# A nanobody against a nickel ABC transporter ATP-binding protein

The surface this nanobody covers is a patch of helices and adjoining loops, where glutamates and lysines lie among hydrophobic side chains. It belongs to the ATP-binding protein of a nickel ABC transporter from Paenibacillaceae.

Target sequence: MSLLVVNQVTKTYGSSGWSRTGKQAGSGVTDVTFQVEPGMCLGILGESGAGKSTLGKIVLGLLPPDSGSVGFQGMDLYRSDRHTRKRLRRDLQVVFQDCYSAVNPRMTVKQIIGEPLRNYERLSAKEEKLVIAELLETVGLATTDMEKMPDQMSGGQLQRVNIARAIALKPKMIVLDEPVSSLDMIVQKQILYHLRELKEKIGLSYLFISHDVLAVNVLSDEVAIIERGRIVETMETAHMFHCVHPASKRIIHG

Starting nanobody (VHH): EVQLVESGGGLVQPGGSLTLSCAASGFTVSTNIMAWYRQAPGKKRELVAGILTDGTTLYMDSVKGRFTISRDNAKNSVYLQMNSLRAEDTAVYYCAARSLRVGSGDYWGQGTLVTVSS

In silico complex, binder last:
Amino acid sequence: MSLLVVNQVTKTYGSSGWSRTGKQAGSGVTDVTFQVEPGMCLGILGESGAGKSTLGKIVLGLLPPDSGSVGFQGMDLYRSDRHTRKRLRRDLQVVFQDCYSAVNPRMTVKQIIGEPLRNYERLSAKEEKLVIAELLETVGLATTDMEKMPDQMSGGQLQRVNIARAIALKPKMIVLDEPVSSLDMIVQKQILYHLRELKEKIGLSYLFISHDVLAVNVLSDEVAIIERGRIVETMETAHMFHCVHPASKRIIHG
Amino acid sequence: EVQLVESGGGLVQPGGSLTLSCAASGFTVSTNIMAWYRQAPGKKRELVAGILTDGTTLYMDSVKGRFTISRDNAKNSVYLQMNSLRAEDTAVYYCAARSLRVGSGDYWGQGTLVTVSS
């Protein structure tokens, strides 16, 4: 049984691109269908403005689509009751692009990673510390880092903290929304290989949203090409350089 | 398959000492965070001591200074040395390891009973 099923999802914004705040609405998606199997990483590869951000929000349960459905663990993410939705959200976590804006700068690393634990679990302070220590070691940080503030950490270290926070509740799936785009090239590679190791070691599933062909090639098992809000081709990553759709050829071959 | 087997429990007088052992198979204790928990009758299971992979130890306040957690990497085992035992230390003691693997729970032993009685 597939872990995530996105079926014929459409989200459009008004013809003017107008919103209540006066800002242009994000790019929409039309008739988007795909699945993610347990233990697999599906890459969503597309250029800026192709609908990736909107799709990410829809998958995370943050933006209801106009039509279609999003199933996670066999349950509809938007049409389930409140109790079921809370349980599904526990198993579906996110790592965002900007590691610094994703954290409260006045929280220690311990407080950042511990936040989901405090919201969903009833652990003693000693138990929470033990769990946070495990999470830090899992993401390749020292357990002594738990007392540090975000401004005492490099961007790569802080993104590892965000990954630790995302795995804290033992989720089944993580949406990786441009997770390395704000980092320098050497650090990007380190984080991508680490995410690949975590997938294999822990058995996580990913939806990896990116504009970077090389990053998708490193991390994804399958790739879906998104252009102008539509999935135009889906293929195994091992075969992505033999893609057939004109949009896929432009994005992958350049 | 992961297995944790506790031993060393028994009856002891107040002020006495006891050493609990936890033999692990199916994983390596030196690369995992290991812990001892206890559950007294009618109470919730509570963390007693933990040992991190770097050797750092953590104790609940009521046992600090009396109990010592340690590990022996060659025997793939974890120990709890309990000194100056008190009646309130009476409980079933469990060895545990946390698992992050999807679809797995944490790993627990079957428990060993410690009775401190006068």
């Amino acid at each position: 049984m597939s872990l995530l099923v996105v079926n014929q999802v459409t989200k459009t914004y008004g013809s003017s691109g107008w919103s209540r705040t006066g800002k242009q609405a994000g790019s929409g998606v039309t008739d988007v269908t795909f699945q993610v199997e347990p233990g697999m990483c599906l890459g969503i590869l597309g250029e800026s403005g192709a609908g990736k951000s909107t799709l990410g929000k829809i998958v995370l349960g943050l933006l209801p689509p106009d039509s279609g459905s999003v199933g996670f663990q066999g349950m509809d993410l938007y049409r389930s009751d409140r109790h079921t939705r809370k349980r599904l959200r526990r198993d579906l976590q996110v790592v965002f692009q900007d590691c610094y804006s994703a954290v409260n700068p006045r929280m220690t690393v311990k407080q950042i990673i511990g936040e989901p634990l405090r919201n969903y679990e009833r652990l003693s302070a000693k138990e929470e510390k033990l769990v946070i220590a495990e999470l830090l070691e899992t993401v390749g940080l020292a357990t002594t880092d738990m007392e540090k503030m975000p401004d005492q950490m490099s961007g790569g270290q802080l993104q590892r903290v965000n990954i630790a926070r995302a795995i804290a509740l033992k989720p089944k799936m993580i949406v990786l929304d441009e997770p390395v785009s704000s980092l320098d090239m050497i650090v990007q590679k380190q984080i991508l290989y680490h995410l690949r190791e975590l997938k294999e070691k822990i058995g996580l599933s990913y939806l990896f949203i990116s504009h970077d062909v090389l990053a998708v090639n490193v991390l994804s098992d399958e790739v879906a090409i998104i252009e102008r809000g539509r999935i135009v081709e889906t293929m195994e990553t091992a075969h992505m350089f033999h893609c057939v759709h004109p949009a896929s050829k432009r994005i992958i071959h350049g | 398959e992961v297995q944790l087997v506790e031993s060393g429990g028994g009856l002891v007088q107040p002020g006495g000492s006891l050493t609990l052992s936890c033999a692990a198979s199916g994983f390596t204790v030196s690369t995992n965070i290991m812990a001892w928990y206890r559950q007294a009758p009618g109470k919730k299971r509570e963390l007693v001591a933990g040992i991190l992979t770097d050797g750092t130890t953590l104790y609940m306040d009521s046992v600090k200074g009396r109990f010592t957690i340690s590990r022996d990497n060659a025997k793939n085992s974890v120990y709890l040395q309990m000194n100056s035992l008190r009646a309130e230390d009476t409980a079933v003691y469990y060895c545990a390891a946390r698992s992050l693997r999807v679809g797995s729970g944490d790993y627990w032993g079957q428990g060993t009973l410690v009775t401190v009685s006068s």

All structures here are computed, so every effect on binding is a prediction rather than a measurement. Numbering runs sequentially along each chain, not by an antibody scheme. Each step makes one swap in the parent sequence, meaning the best design up to that point.

## CDR3 and the surface around target K170

Step 1 swaps D to Q at position 106, where the aspartate forms a salt bridge with target K170. The swap is predicted to weaken binding and is dropped. The variant cannot be placed reliably on the target, but losing the negative charge is a plausible cause.

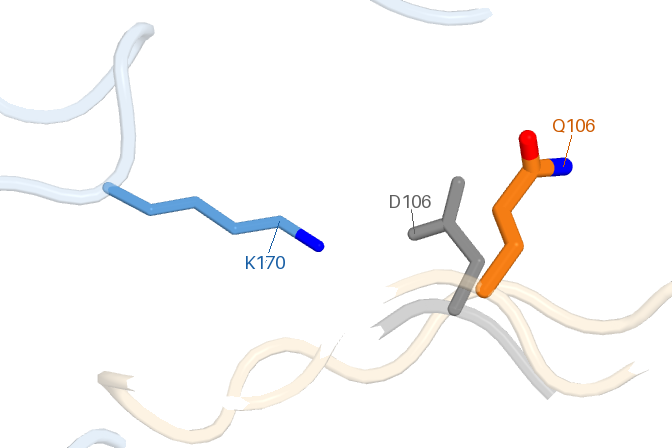
D to Q at position 106 beside target K170, with the old side chain gray, the new one orange and the target's residues blue. In every panel, a dashed line is a polar contact in that particular model; the text goes by what most predictions agree on, which may be fewer bonds.

Step 2 changes R to Y at position 98. The arginine rests against target E134 and pairs with its charge, while also lying near the positive K170. This variant is predicted to bind more weakly, so R98 stays. Its position on the target is uncertain; giving up the salt bridge may cost more than easing the repulsion saves.

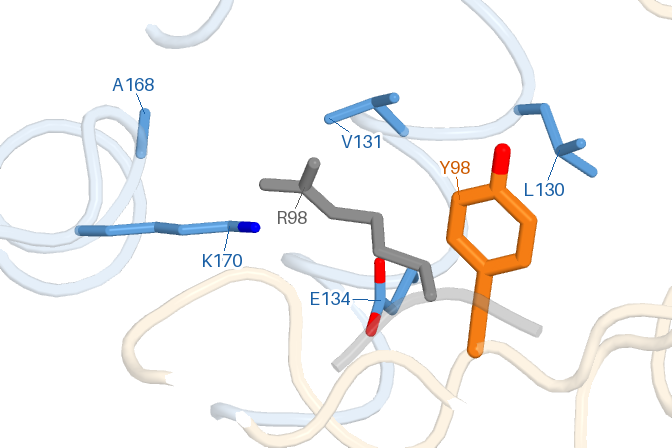
R to Y at position 98, with target L130, V131, E134, A168 and K170.

Step 3 tries S to R at position 104, where the serine has no lasting contact with the target. Arginine is predicted to impair binding and is not kept. No dependable complex emerges to explain this, though a large cation may be unwelcome near target K172.

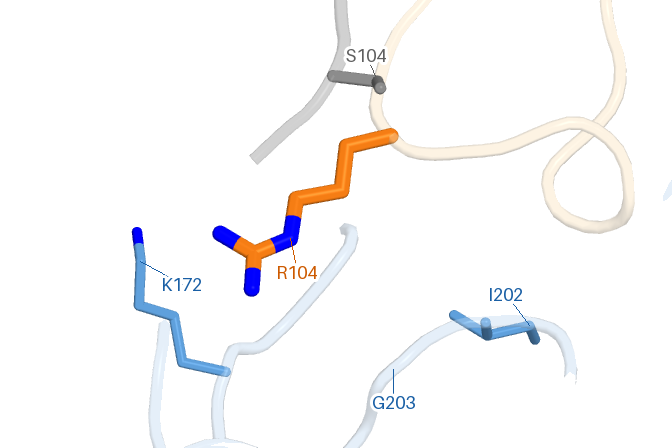
S to R at position 104, overlaid on the parent's pose, with target K172, I202 and G203.

Step 4 swaps D to K at position 106, reversing the charge that pairs with target K170. Binding is predicted to weaken, and the parent sequence stands. The lysine's contacts are unresolved, but repulsion between the two lysines is a reasonable guess.

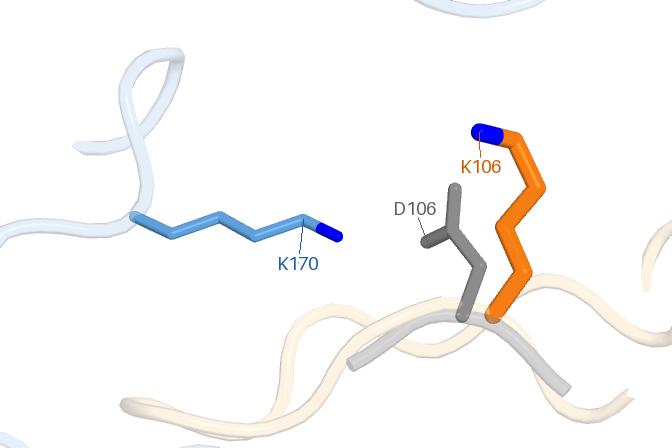
D to K at position 106, with target K170.

Step 5 makes L to I at position 100. The leucine nestles among target E134, T138, K170 and I202. The swap is predicted to impair binding and is discarded. With no trustworthy bound arrangement, shape is only a suspect: isoleucine is the same size but branches closer to the backbone.

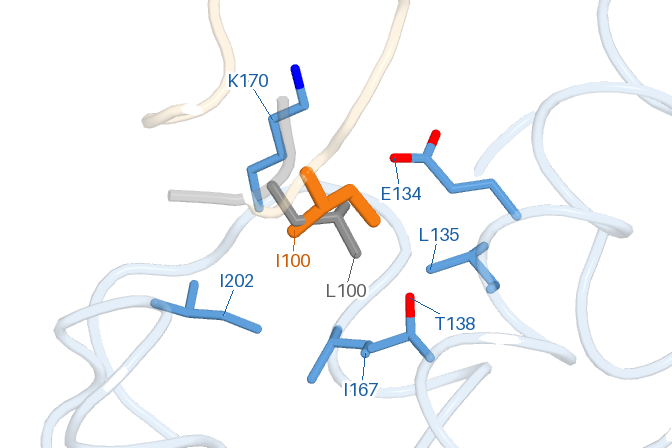
L to I at position 100, with target E134, L135, T138, I167, K170 and I202.

Step 6 tries L to V at position 100, within the same cluster of target residues. The valine variant is predicted to bind more weakly, so L100 remains. It too lacks a well-defined binding mode. Both replacements branch at the beta carbon, which suggests that the site needs leucine's shape as well as its hydrophobicity.

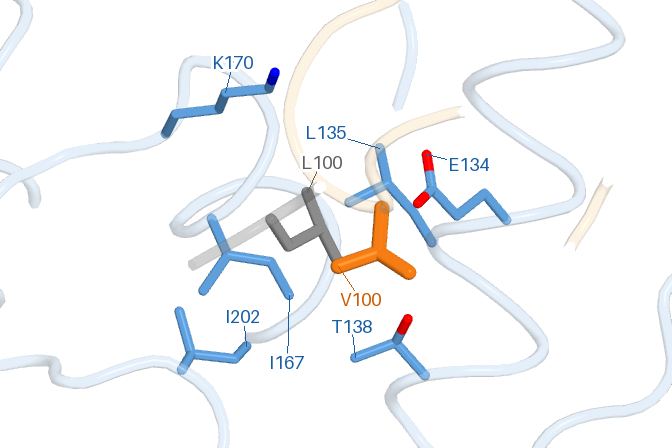
L to V at position 100, overlaid on the parent's pose, with target E134, L135, T138, I167, K170 and I202.

Step 7 changes D to E at position 106, lengthening the acidic partner of target K170 by one carbon. This is predicted to weaken binding, and D106 is retained. The modelled complex is again uncertain. Since glutamate keeps the charge, aspartate's short reach or its influence on the loop probably matters too.

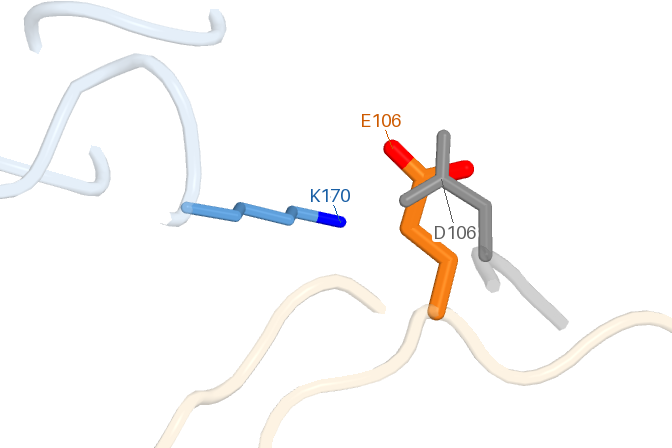
D to E at position 106, with target K170.

## CDR1 and CDR2 along the helix bearing target E134

Step 8 swaps T to R at position 53 in CDR2, where the threonine lies against target E137 and hydrogen-bonds to it. The swap is predicted to strengthen binding and enters the parent sequence. Arginine still leans on target E137, forms salt bridges with both E134 and E137, and hydrogen-bonds to T138. Extending the polar contacts to E134 may account for the gain.

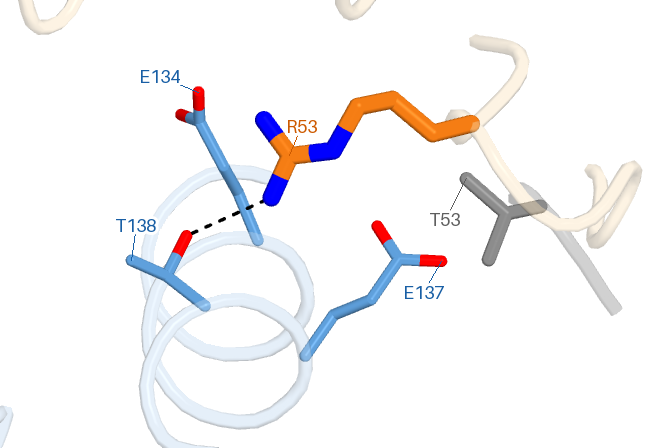
T to R at position 53, with target E134, E137 and T138.

Step 9 makes I to N at position 33 in CDR1. The isoleucine sits against target L130 and E134. This variant is predicted to bind far more weakly and is set aside. It has no reliable placement, but a polar amide is likely a poor cover for the target's leucine and the carbon stem of its glutamate.

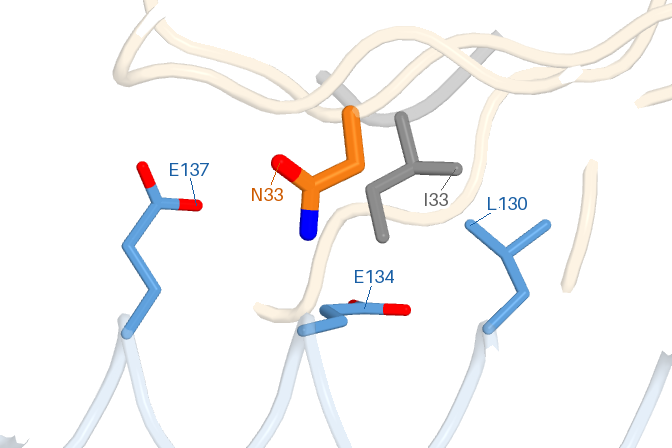
I to N at position 33, with target L130, E134 and E137.

Step 10 changes D to A at position 54. The aspartate makes a backbone hydrogen bond to target E137, while their negative charges lie close together. Alanine is predicted to improve binding greatly and is carried forward. It only grazes E137, and binder L52 and R53 now settle against target E134, with R53 adding a backbone hydrogen bond. The salt bridges from binder R53 to target E137 and from binder R98 to target E134 disappear. Relief of charge repulsion, with closer packing nearby, seems to outweigh those losses.

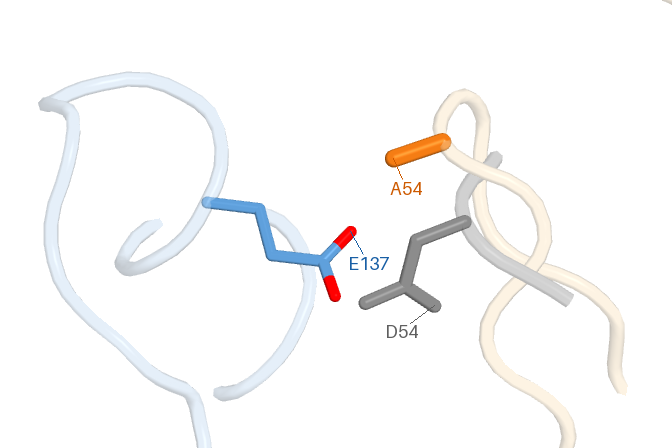
D to A at position 54, with target E137.

Step 11 tries A to L at position 35, where the alanine scarcely reaches target L130. Leucine is predicted to impair binding, so A35 stays. The larger side chain does meet L130, and binder L52 gains contact with target E137. However, binder Y37 and L58 lose their packing against target E127 and K129, and binder D106 loses its salt bridge. The added bulk may prop the surfaces apart.

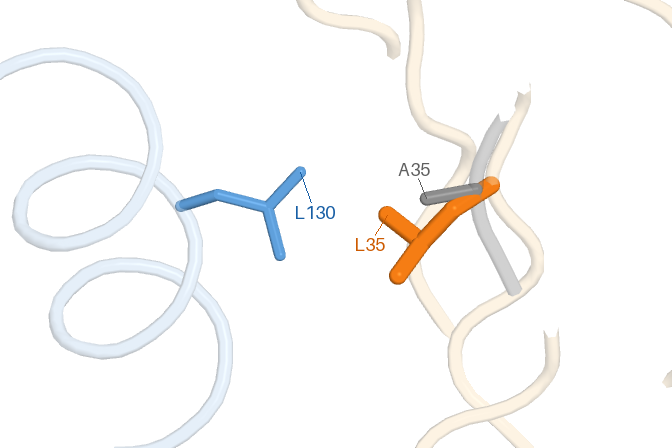
A to L at position 35, with target L130.

Step 12 swaps R to S at position 53. In this parent sequence, arginine engages target E134 through packing, a salt bridge and a backbone hydrogen bond, and also hydrogen-bonds to T138. The serine variant is predicted to bind more tightly and becomes the parent sequence. Serine keeps the backbone bond to E134 and adds one from its side chain.

Elsewhere, binder I33 reaches target V131, binder L100 reaches target L135, and target K170 gains a hydrogen bond from binder S104 while losing its salt bridge with binder D106. Both replacements for threonine engage E134, and the smaller may let the nanobody seat more closely.

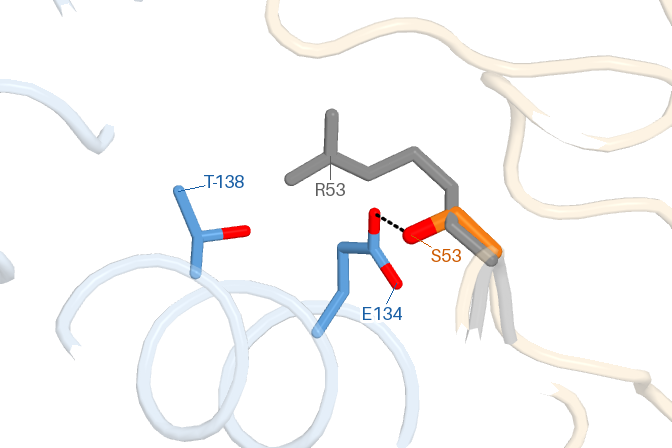
R to S at position 53, with target E134 and T138.

## The CDR3 and CDR2 flanks of the interface

Step 13 makes G to K at position 105, where the glycine only brushes target K170. Binding is predicted to improve, and K105 joins the parent sequence. The lysine's contact with K170 is just as marginal, so the contacts do not explain the gain.

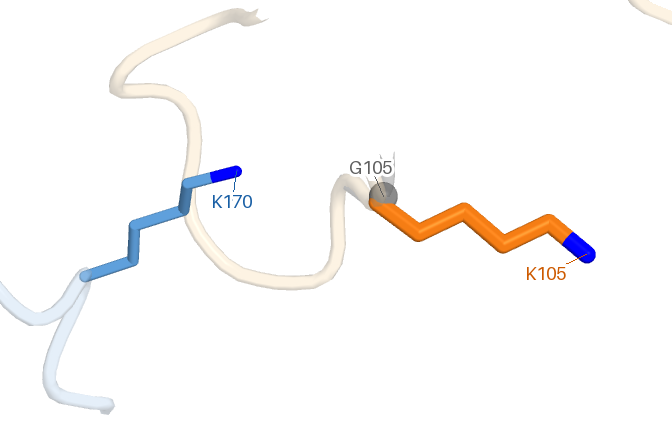
G to K at position 105, with target K170.

Step 14 changes L to K at position 52. The leucine covers target L130, A133 and E134. The swap is predicted to weaken binding and is not adopted. Lysine keeps the first two contacts and forms a salt bridge with target E137, while binder L58 picks up target K126. The packing on E134 goes, as does a hydrogen bond from binder T56 to target E137. The new charge pair apparently cannot repay what it displaces.

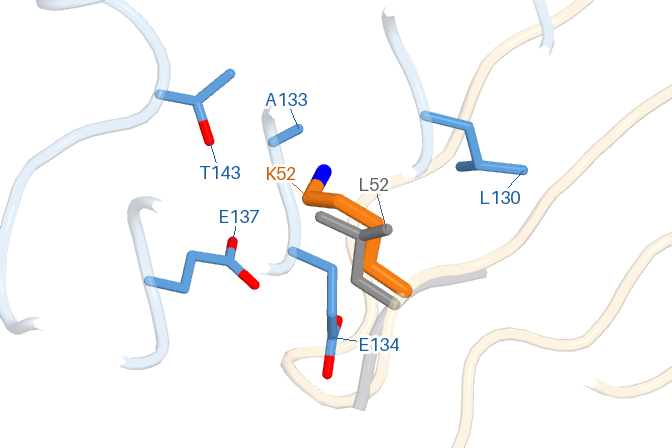
L to K at position 52, with target L130, A133, E134, E137 and T143.

Step 15 tries S to D at position 99, where the serine has a backbone hydrogen bond to target K170. Aspartate is predicted to impair binding severely, so S99 remains. The new residue hardly meets K170, binder S104 loses its hydrogen bonds to that lysine, and binder R101 loses its bond to the backbone of target K201. Despite the complementary charge, aspartate probably disturbs the loop shape that supports this network.

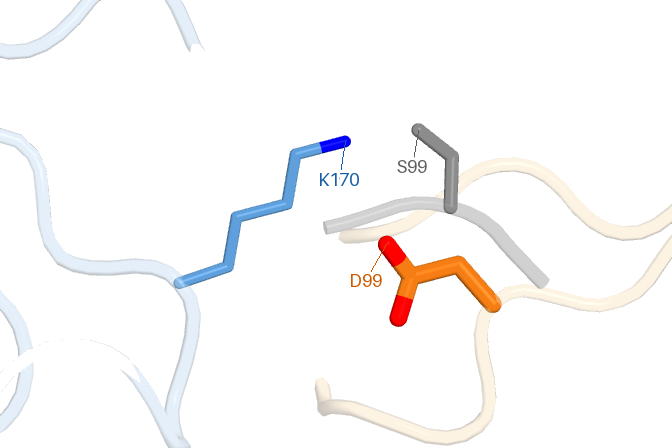
S to D at position 99, with target K170.

Step 16 swaps T to K at position 56, whose threonine hydrogen-bonds to target E137. Predicted binding is essentially unchanged, and the parent sequence keeps T56. The lysine hydrogen-bonds to target T143 instead, which looks like an even trade.

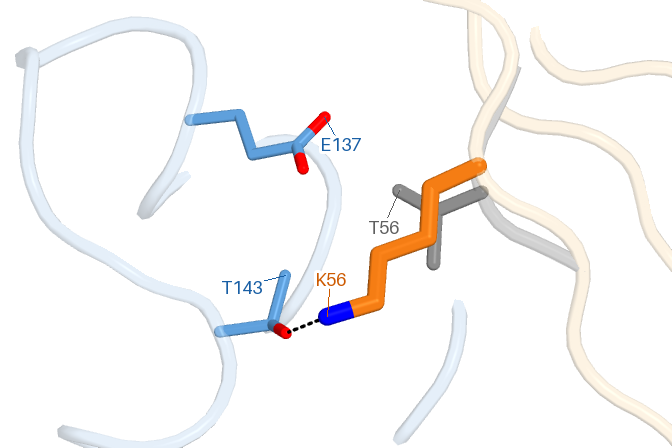
T to K at position 56, with target E137 and T143.

Step 17 makes L to R at position 58, where the leucine lies across target K129 and L130. The variant is predicted to bind about as tightly as the parent sequence, which stays in place. Arginine holds L130 but not K129, and binder D61 loses its salt bridge with target K126. The contacts leave unclear why these losses cost so little.

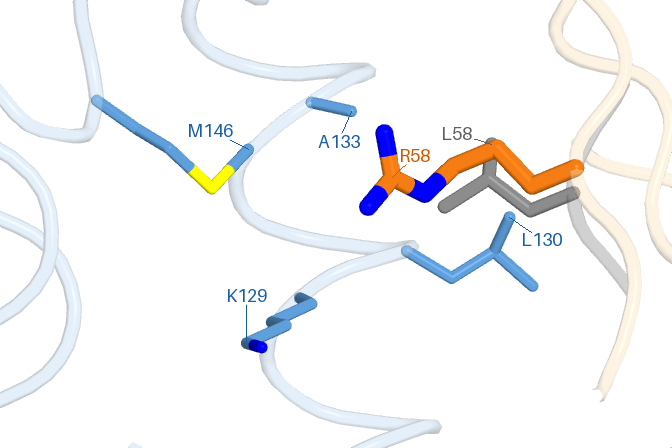
L to R at position 58, with target K129, L130, A133 and M146.

## The interface as a whole

The best design comes from step 13 and is predicted to bind far more tightly than the starting nanobody, with a confidently modelled interface. It carries T to S at position 53 (by way of R), D to A at position 54 and G to K at position 105.

Final sequence: EVQLVESGGGLVQPGGSLTLSCAASGFTVSTNIMAWYRQAPGKKRELVAGILSAGTTLYMDSVKGRFTISRDNAKNSVYLQMNSLRAEDTAVYYCAARSLRVGSKDYWGQGTLVTVSS

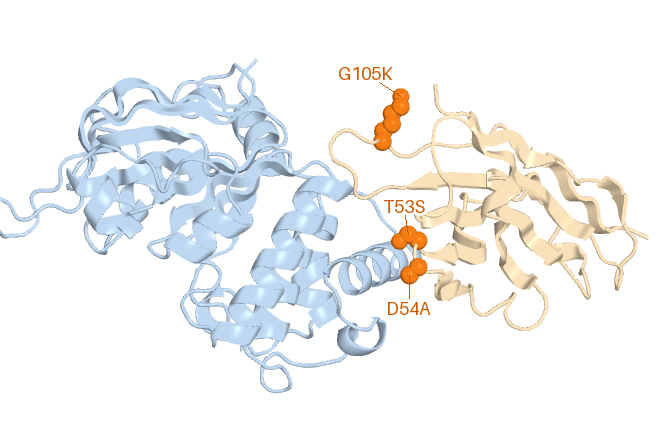
The final complex, with the target pale blue, the binder pale orange and the side chains that differ from the start as orange spheres.

Along the target's helix, the predictions favor hydrophobic cover for L130 and the stem of E134, supplied by binder I33 and L52, with a small residue at position 35. They prefer a compact hydrogen-bond donor at binder position 53 and a small neutral residue at 54. Binder positions 56 and 58 each tolerate the basic residue tried. In the framework, Y37, L47 and D61 contact the stretch around target K126 and E127, though none is tested.

In CDR3, the predictions favor keeping R98, which ends up paired with target E121, and leucine at 100. Binder S99 and S104 hydrogen-bond to target K170, while the untested R101 and V102 hold the target segment from K201 to L204. Lysine is preferred to glycine at binder position 105 for unclear reasons, and aspartate is the best residue tried at 106, although its salt bridge does not persist.

The predictions argue most strongly against asparagine at binder position 33 and aspartate at 54 or 99. They also disfavor extra bulk at 35, arginine at 104, beta branching at 100, and trading the packing of L52 for a salt bridge.